# Tuning a nanobody against the ribonuclease VapC

The target is VapC from Pseudomonadota, a ribonuclease of the kind found in bacterial toxin–antitoxin systems.

Target sequence: MKYLLDTNVFREIGKTAPHENVVAWLKGVDDADIAISALTVREVTKGVAKFRARKQDIAQEIERRVAATFDAFVDRILPVDRDVAALWGNLLADSEKHIDDTGIAATARVHGLVLVTRTSAI

Starting nanobody (VHH): QVQLQESGGGLVQPGGSLRLSCIASGRTSGIYEMGWFRQVPGKERTFVSGILWKSGIIYYVNSVKGRFTISRDRAKNTVYLQMNSLKPEDTAVYYCAAEEIIKKTRYWGQGTQVTVSS

Backbone model:
């Protein structure tokens, strides 16, 4: 396990037409080397729930795609445990701007993972 | 590469049953969903049913719920579609699909014809 995906890169996996550079990067790595944070699960789940409220007809296909993507990562979803929460809290003492991004960064640091963003994947 | 081999199609009368099988071979470790699509001439392939490979969560299109049952044998990398109470509307070429969800790659079988006609 080498990489932690940020929420925006993970969203590309669930899209019908993902950004080609993100797909190329994903094809160049072993699936076992990539993980996501439980914070990404929360953000994606929130987005799907909001979409369902507005677009019921097509929400079922999107929900299926998201569920399939979570199932693909089922053993590689990293929790906000005590060590992550403690580092996250320390980092938030400097700034509370981008709270969730800071939590994902704390997760990467605790686990010694490289954080992958759209900029770094492109 | 993943290769998919379908079997079990044929001609049946309305109300009849068929069981489709699909065996996946090759590099299957990245496959996280398998399932079935169908295609009538002049139209795009449409989703019928799928099963998530690790959790076993199952999906059906509404038109087949209660009539079709998807199942799997993980040891054989095989997915099955039991099709009961078949209707003329179910007439199509049925394609097995396997999804490399993370790599964004979908593999297709050759298709098997299902014809429901009196």
């Amino acid at each position: 396990m080498k990489y932690l995906l940020d929420t925006n890169v993970f969203r590309e996996i669930g899209k019908t037409a993902p950004h080609e550079n993100v797909v190329a990067w994903l094809k160049g790595v072993d699936d076992a080397d990539i993980a996501i944070s439980a914070l990404t699960v929360r953000e994606v789940t929130k987005g799907v729930a909001k979409f369902r409220a507005r677009k019921q007809d097509i929400a079922q296909e999107i929900e299926r795609r998201v569920a399939a993507t979570f199932d693909a990562f089922v053993d590689r979803i990293l929790p906000v445990d005590r060590d992550v929460a403690a580092l996250w809290g320390n980092l938030l003492a400097d700034s509370e701007k981008h709270i969730d991004d800071t939590g994902i960064a704390a997760t990467a640091r605790v686990h010694g993972l490289v954080l992958v963003t759209r900029t770094s994947a492109i | 590469q993943v290769q998919l081999q379908e079997s079990g199609g044929g001609l049946v009368q309305p109300g009849g049953s068929l069981r489709l099988s699909c065996i996946a071979s090759g590099r299957t470790s990245g496959i996280y969903e398998m399932g079935w699509f169908r295609q009538v001439p002049g139209k795009e392939r449409t989703f019928v049913s799928g099963i998530l490979w690790k959790s076993g969560i199952i999906y059906y299109v509404n038109s087949v719920k209660g009539r079709f049952t998807i199942s799997r044998d993980r040891a054989k990398n095989t997915v099955y579609l039991q099709m009961n109470s078949l209707k003329p509307e179910d007439t199509a070429v049925y394609y097995c699909a396997a999804e490399e969800i993370i790599k964004k790659t979908r593999y297709w079988g050759q298709g098997t014809q299902v014809t429901v006609s009196s």

The site is largely helical. It includes the target's nonpolar I13, P18, V23 and L26, an alanine-rich stretch at A67, A68 and A72, acidic D31, D71 and D75, and basic R64. All structures and binding effects here come from computation rather than measurement.

Numbering runs sequentially along each chain, not by an antibody scheme. Every change is made in the binder, starting from the parent sequence, meaning the best design so far.

## Candidate 1: S55H and K104L

In CDR2, S55 hydrogen-bonds to the target's D71. In CDR3, K104 hydrogen-bonds to the backbone of target I13 and K15 and lies against I13, P18 and V23. Would this pair improve predicted binding?

Result: No, it is a large setback. The model cannot place the binder reliably, and neither change can be blamed alone.

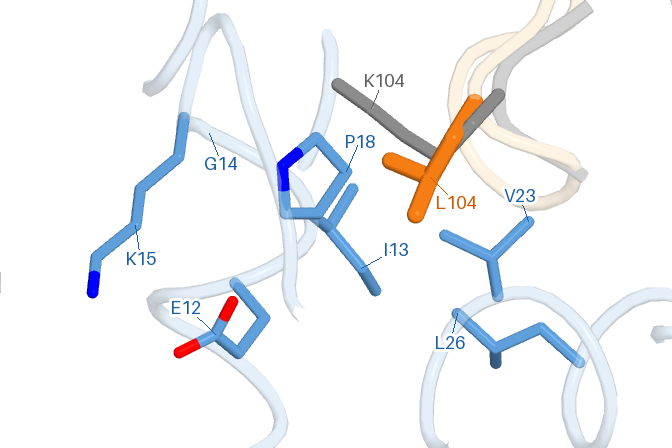
K104L near target I13, P18 and V23, with the old side chain gray, the new one orange and target residues blue. In every panel, a dashed line is a polar contact in that particular model; a bond that most other predictions lack is treated as absent in the text.

## Candidate 2: Y59F and K103G

Y59 in CDR2 rests on target R64. K103 in CDR3 hydrogen-bonds to the backbone of target L26 and V29, touches L26 and K27, and forms a salt bridge with D31. Do these changes tend to improve or spoil modelled binding?

Result: They spoil it badly, leaving no dependable pose. Glycine cannot supply lysine's side-chain interactions, a plausible cause, though Y59F comes with it.

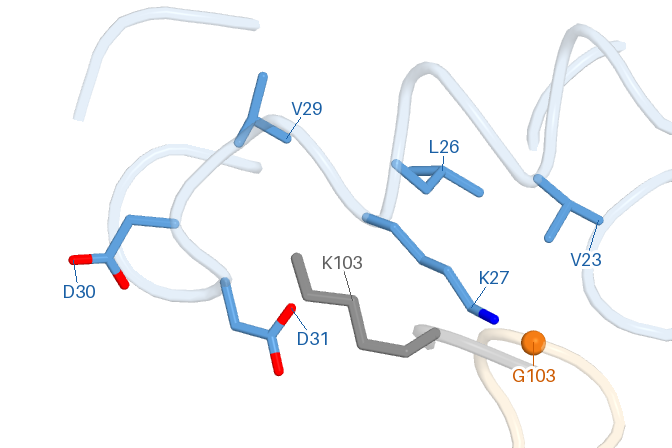
K103G beside target L26, V29 and D31.

## Candidate 3: Y59Q and K103T

The residues facing target R64 and D31 now become neutral and polar. Is the predicted effect on affinity positive, negative or null?

Result: Strongly negative, most likely, and the binder's position is uncertain. Threonine is short and uncharged, so it probably cannot stand in for lysine. Losing the ring at 59 may also matter.

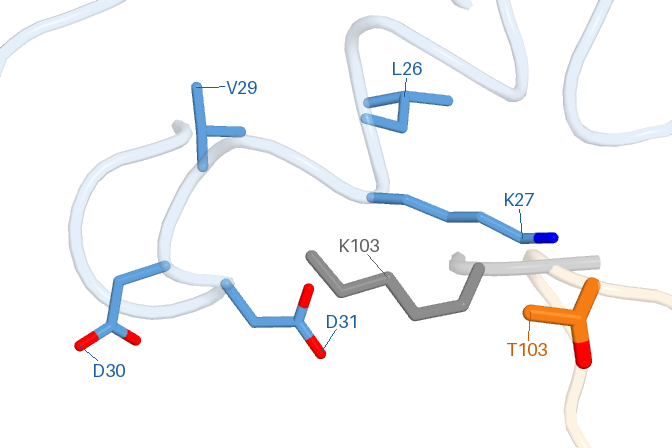
K103T beside target L26, V29 and D31.

## Candidate 4: K54Y and S55K

K54 in CDR2 makes a backbone hydrogen bond to target D71, touches V74 and pairs with D75. Its neighbour S55 also bonds to D71. Would you expect these changes to destabilise the complex?

Result: Yes, the complex is predicted to be much less stable, with no trustworthy arrangement. Shifting the lysine one place along may forfeit the D75 salt bridge.

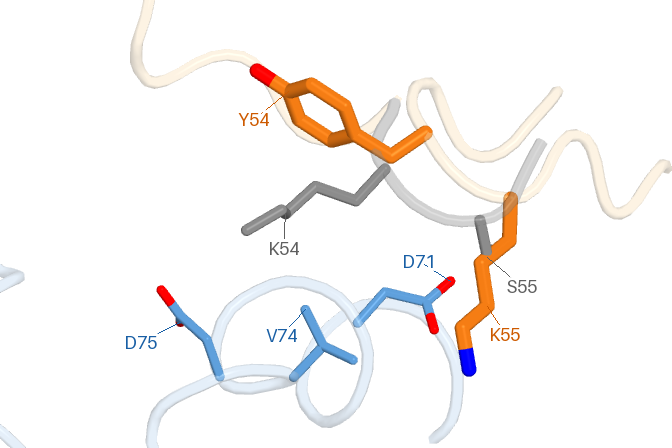
K54Y and S55K near target D71, V74 and D75.

## Candidate 5: K103Y

This time only the lysine bound to target L26, V29 and D31 is replaced. Would this variant be a better choice than the parent sequence?

Result: No, it is a large predicted setback, without a credible binding mode. Tyrosine has length and a hydroxyl but no charge, which suggests that this spot needs lysine's flexible, positive tip.

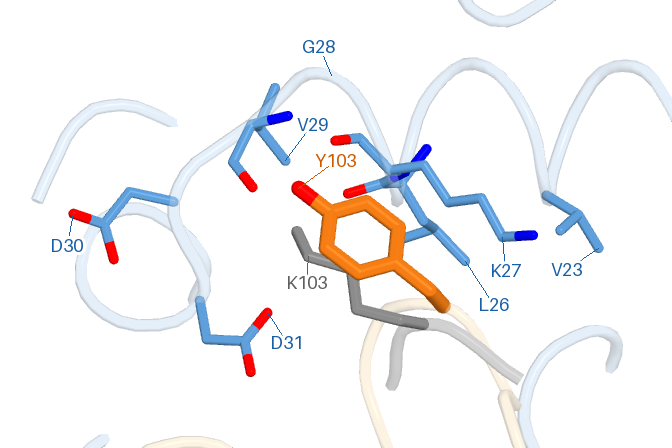
K103Y laid onto the parent's pose, near target L26, V29 and D31.

## Candidate 6: Y32F and S55N

Y32 in CDR1 leans on target A72, and S55 bonds to D71. Do these conservative changes help or harm predicted binding?

Result: They harm it greatly. The model settles on no clear pose, and the original contacts do not explain so large a loss.

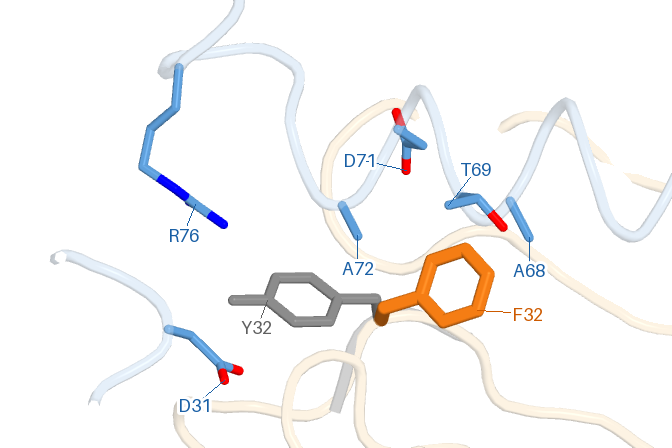
Y32F laid onto the parent's pose, near target D31 and A72.

## Candidate 7: L52D and K103Y

L52 in CDR2 covers target A67, A68 and D71, while K103 pairs with D31. How would you rate the pair for predicted affinity?

Result: Heavily negative, with no reliable placement. K103Y already does this alone, so the effect of L52D is unknown, although an acid beside target D71 is chemically unpromising.

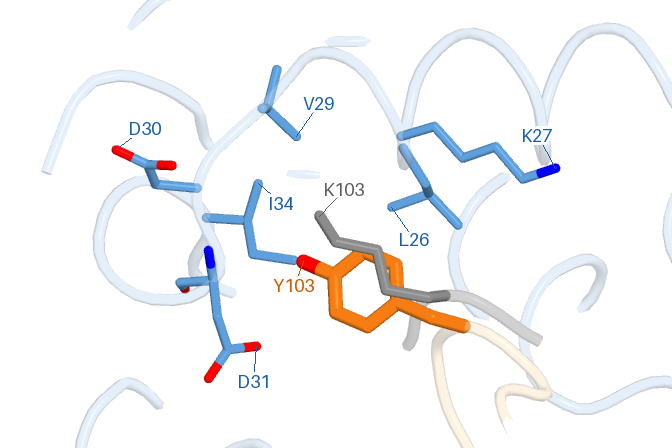
K103Y near target L26, K27 and D31.

## Candidate 8: L52I

The leucine over target A67, A68 and D71 becomes its isomer. Is the complex likely to be destabilised?

Result: Yes, severely in the model, which finds no convincing fit. Isoleucine is similarly nonpolar but branches closer to the backbone, so shape probably matters against this helix.

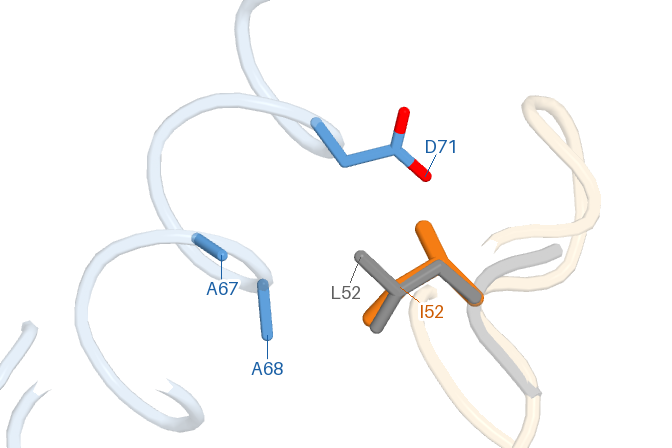
L52I laid onto the parent's pose, against target A67, A68 and D71.

## Candidate 9: S55P

S55 bonds to target D71 through both backbone and side chain. Would proline here improve on the parent sequence?

Result: No, predicted binding falls sharply and the pose is unresolved. Proline lacks a backbone NH and restricts the loop, either of which could disrupt the hold on D71.

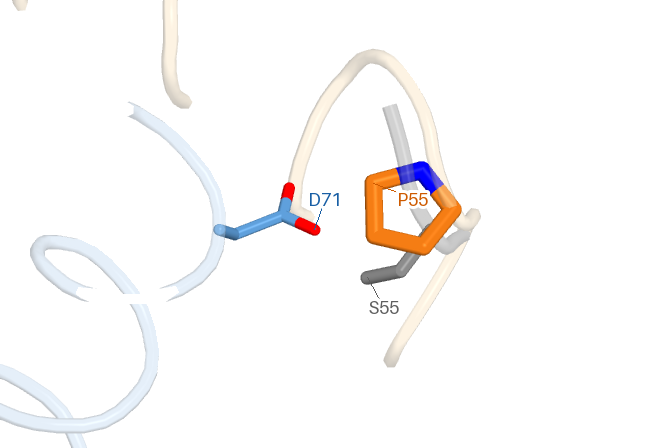
S55P laid onto the parent's pose, beside target D71.

## Candidate 10: Y32V and S55D

These changes shrink the residue on target A72 and charge the one bonded to D71. Is modelled binding improved or spoiled?

Result: It is badly spoiled, and no docking arrangement is dependable. Repulsion between binder D55 and target D71 is a reasonable guess, but Y32V may contribute.

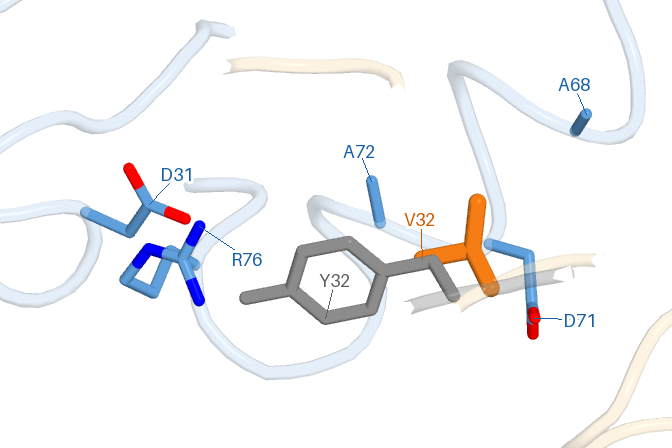
Y32V near target D31, A68 and A72.

## Candidate 11: I102P

I102 in CDR3 nestles among target D31, I34, A72 and F73. Is proline positive, negative or null for predicted affinity?

Result: Very negative, most likely, as the binder has no well-defined position. Proline probably fills this mostly nonpolar hollow poorly and may bend the loop carrying K103.

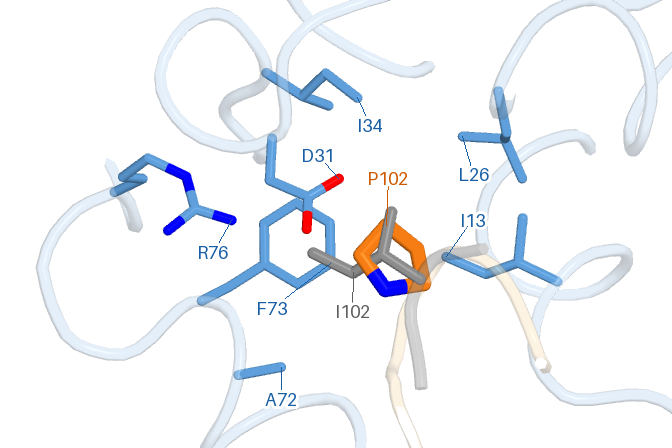
I102P among target D31, I34, A72 and F73.

## Candidate 12: S55L and K104H

S55 bonds to target D71, and K104 reaches the backbone of I13 and K15 beside P18 and V23. Would you expect the pair to destabilise the complex?

Result: No, the complex is predicted to be stabilised, and this becomes the parent sequence. L55 keeps the backbone bond to target D71 and adds packing against D71 and V74. H104 bonds to the backbone of T16 and touches T16, P18 and V23, while binder I101 loses contact with target T69 and A72.

Extra packing may explain the gain, though the credit cannot be divided. The serine hydroxyl and the charge at 104 both appear dispensable.

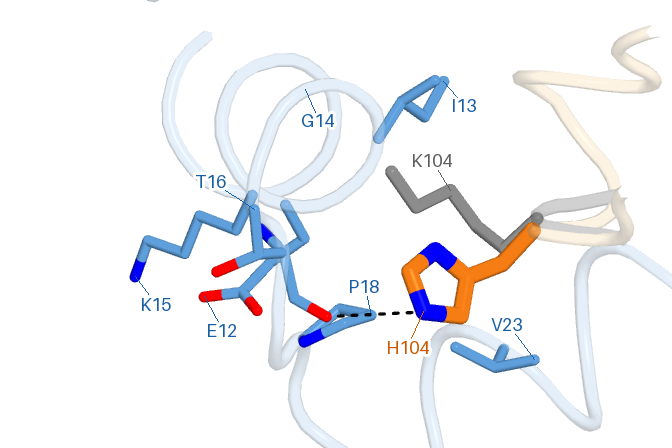
K104H near target T16, P18 and V23.

## Candidate 13: H104F

H104 hydrogen-bonds to target T16 and lies against P18 and V23. Would swapping in phenylalanine improve predicted binding?

Result: Yes, an improvement, and it is carried forward. F104 gives up the hydrogen bond but packs against target E12, I13, P18, V23 and L26. A broad hydrophobic ring appears to suit this largely nonpolar pocket better than a polar one.

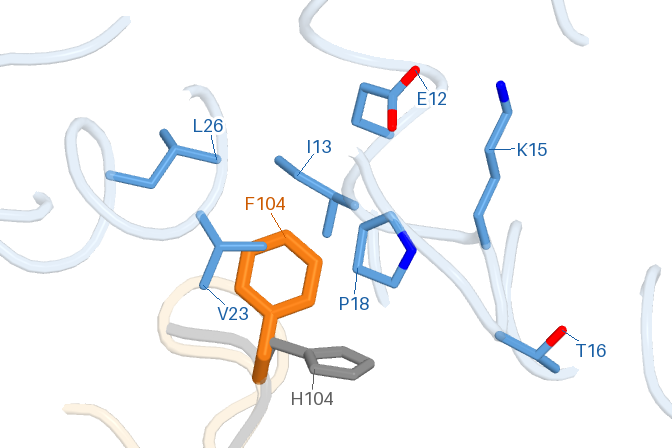
H104F among target E12, I13, P18, V23 and L26.

## Candidate 14: K54Y and F104S

K54 still bonds to target D71, touches V74 and pairs with D75, but also sits near the like-charged R76. F104 occupies the pocket around P18. Do these changes tend to improve or spoil modelled binding?

Result: They spoil it considerably, and the model no longer gives a secure pose. Losing a salt bridge and emptying the pocket could both contribute.

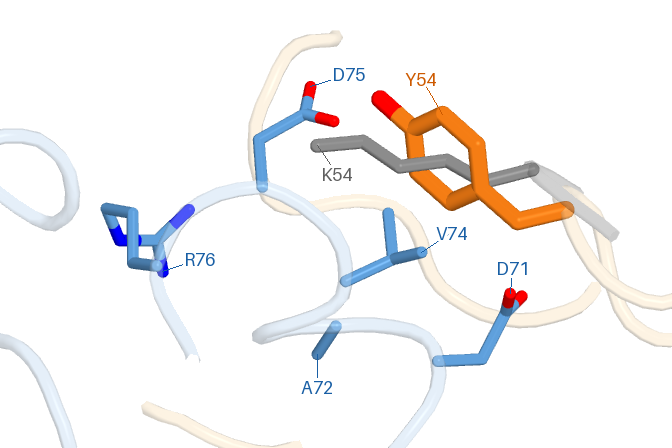
K54Y near target D71, V74, D75 and R76.

## Candidate 15: K54L

Only the lysine near target D75 and R76 is replaced. How would you rate this for predicted affinity?

Result: Negative, most likely, so the parent sequence stays. L54 retains the backbone bond to target D71 but loses V74 and D75. Binder W53 loses a backbone bond to D71, while binder Y60 gains one to target Q60. Attraction to D75 seems to outweigh any repulsion from R76.

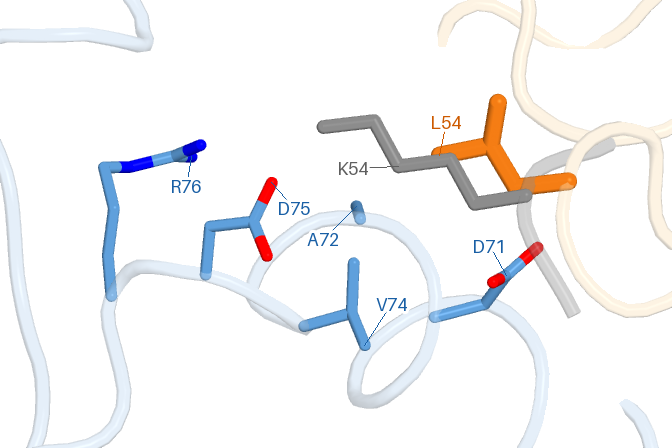
K54L near target V74, D75 and R76.

## Candidate 16: K54V and F104V

Valine replaces both the lysine paired with target D75 and the ring in the P18 pocket. Is the complex likely to be destabilised?

Result: Yes, the predicted loss is large. V54 bonds to and touches target D71 but makes no salt bridge. V104 reaches I13, P18 and V23 but misses E12 and L26. Binder Y32 and W53 lose hydrogen bonds to target D31 and D71 respectively, although I101 gains contact with A68 and A72. An underfilled pocket probably adds to the cost of losing the lysine.

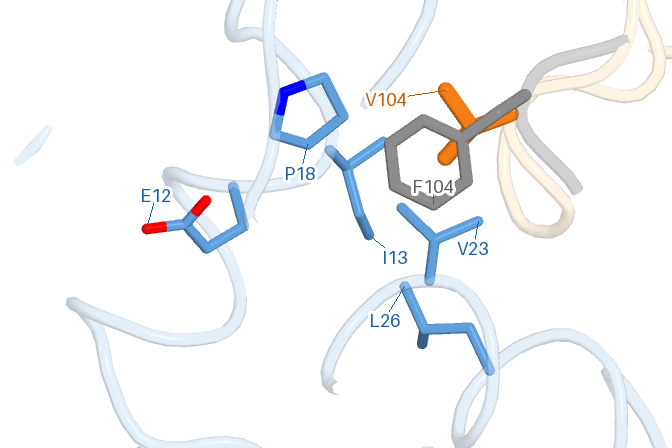
F104V among target E12, I13, P18, V23 and L26.

## Candidate 17: Y32S and Y59F

In the current parent sequence, Y32 hydrogen-bonds to target D31 and touches A72, and Y59 rests on R64. Would this variant improve on it?

Result: Yes, predicted binding improves, and both changes are kept. S32 only grazes target A68, D71 and A72, and F59 still lies on R64. Binder I101 gains contact with A68, while W53 loses its backbone bond to D71. These contacts do not clearly explain the gain or show which change brings it.

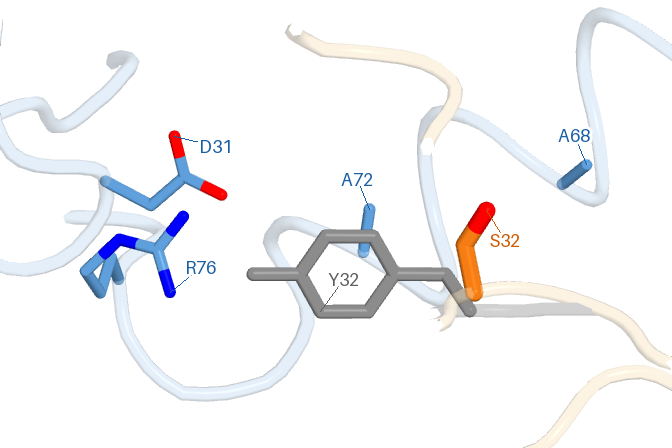
Y32S near target D31, A68 and A72.

## Candidate 18: G30K and S32P

In CDR1, G30 just brushes target D31, and S32 is only lightly in contact with A68, D71 and A72. Does the pair help or harm modelled binding?

Result: It harms it, and the parent sequence stands. K30 merely skims target D30, P32 packs against A72, and binder E99 gains a salt bridge with target R65. The contacts do not account for the loss, though removing glycine and adding proline might strain the loop.

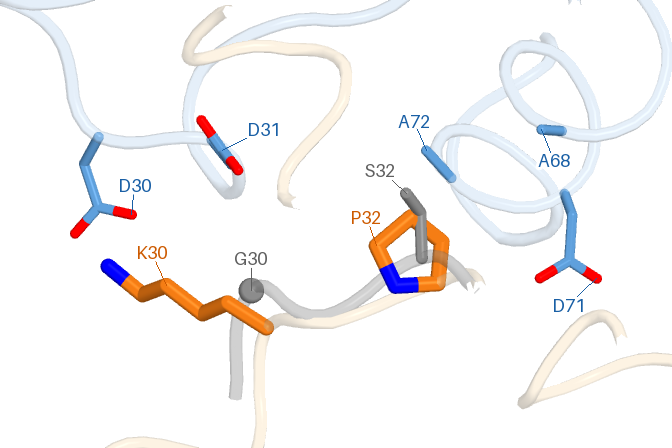
S32P and G30K near target D30, D31 and A72.

## The final design

Candidate 17 is the best overall. It carries Y32S, S55L, Y59F and K104F, has a confidently modelled interface, and is predicted to bind far better than the starting nanobody.

Final sequence: QVQLQESGGGLVQPGGSLRLSCIASGRTSGISEMGWFRQVPGKERTFVSGILWKLGIIFYVNSVKGRFTISRDRAKNTVYLQMNSLKPEDTAVYYCAAEEIIKFTRYWGQGTQVTVSS

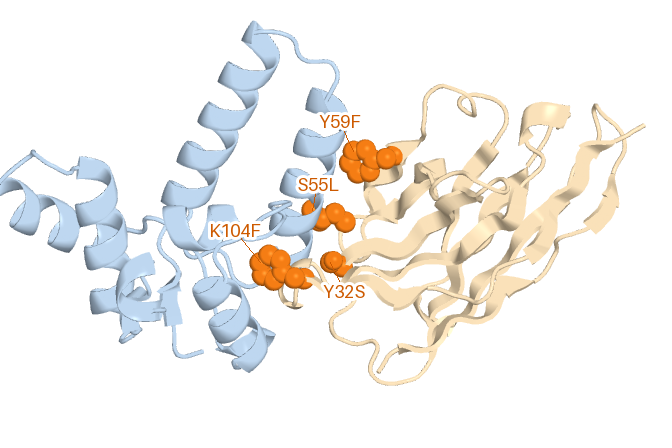
The whole final complex, with the target pale blue, the binder pale orange and side chains that differ from the start as orange spheres.

## What this target wants from a binder

In CDR3, the predictions favor isoleucine at 102 against target I34, A72 and F73, lysine at 103 for D31 and the nearby backbone, and phenylalanine at 104 in the pocket of I13, P18, V23 and L26. Phenylalanine is shown by a single change to outperform histidine, while the evidence against smaller residues there comes from paired changes.

In CDR2, they favor leucine at 52 over target A67 and A68, and lysine at 54 for D75. The best design also has leucine at 55, keeping its backbone bond to D71 while covering V74, and phenylalanine at 59 on R64. Binder E33 and F47 meet R64 too, but are never varied. Position 32 appears not to need a ring.

The predictions disfavor replacing the lysines at 54 and 103, putting proline at 55 or 102, and even exchanging leucine for isoleucine at 52.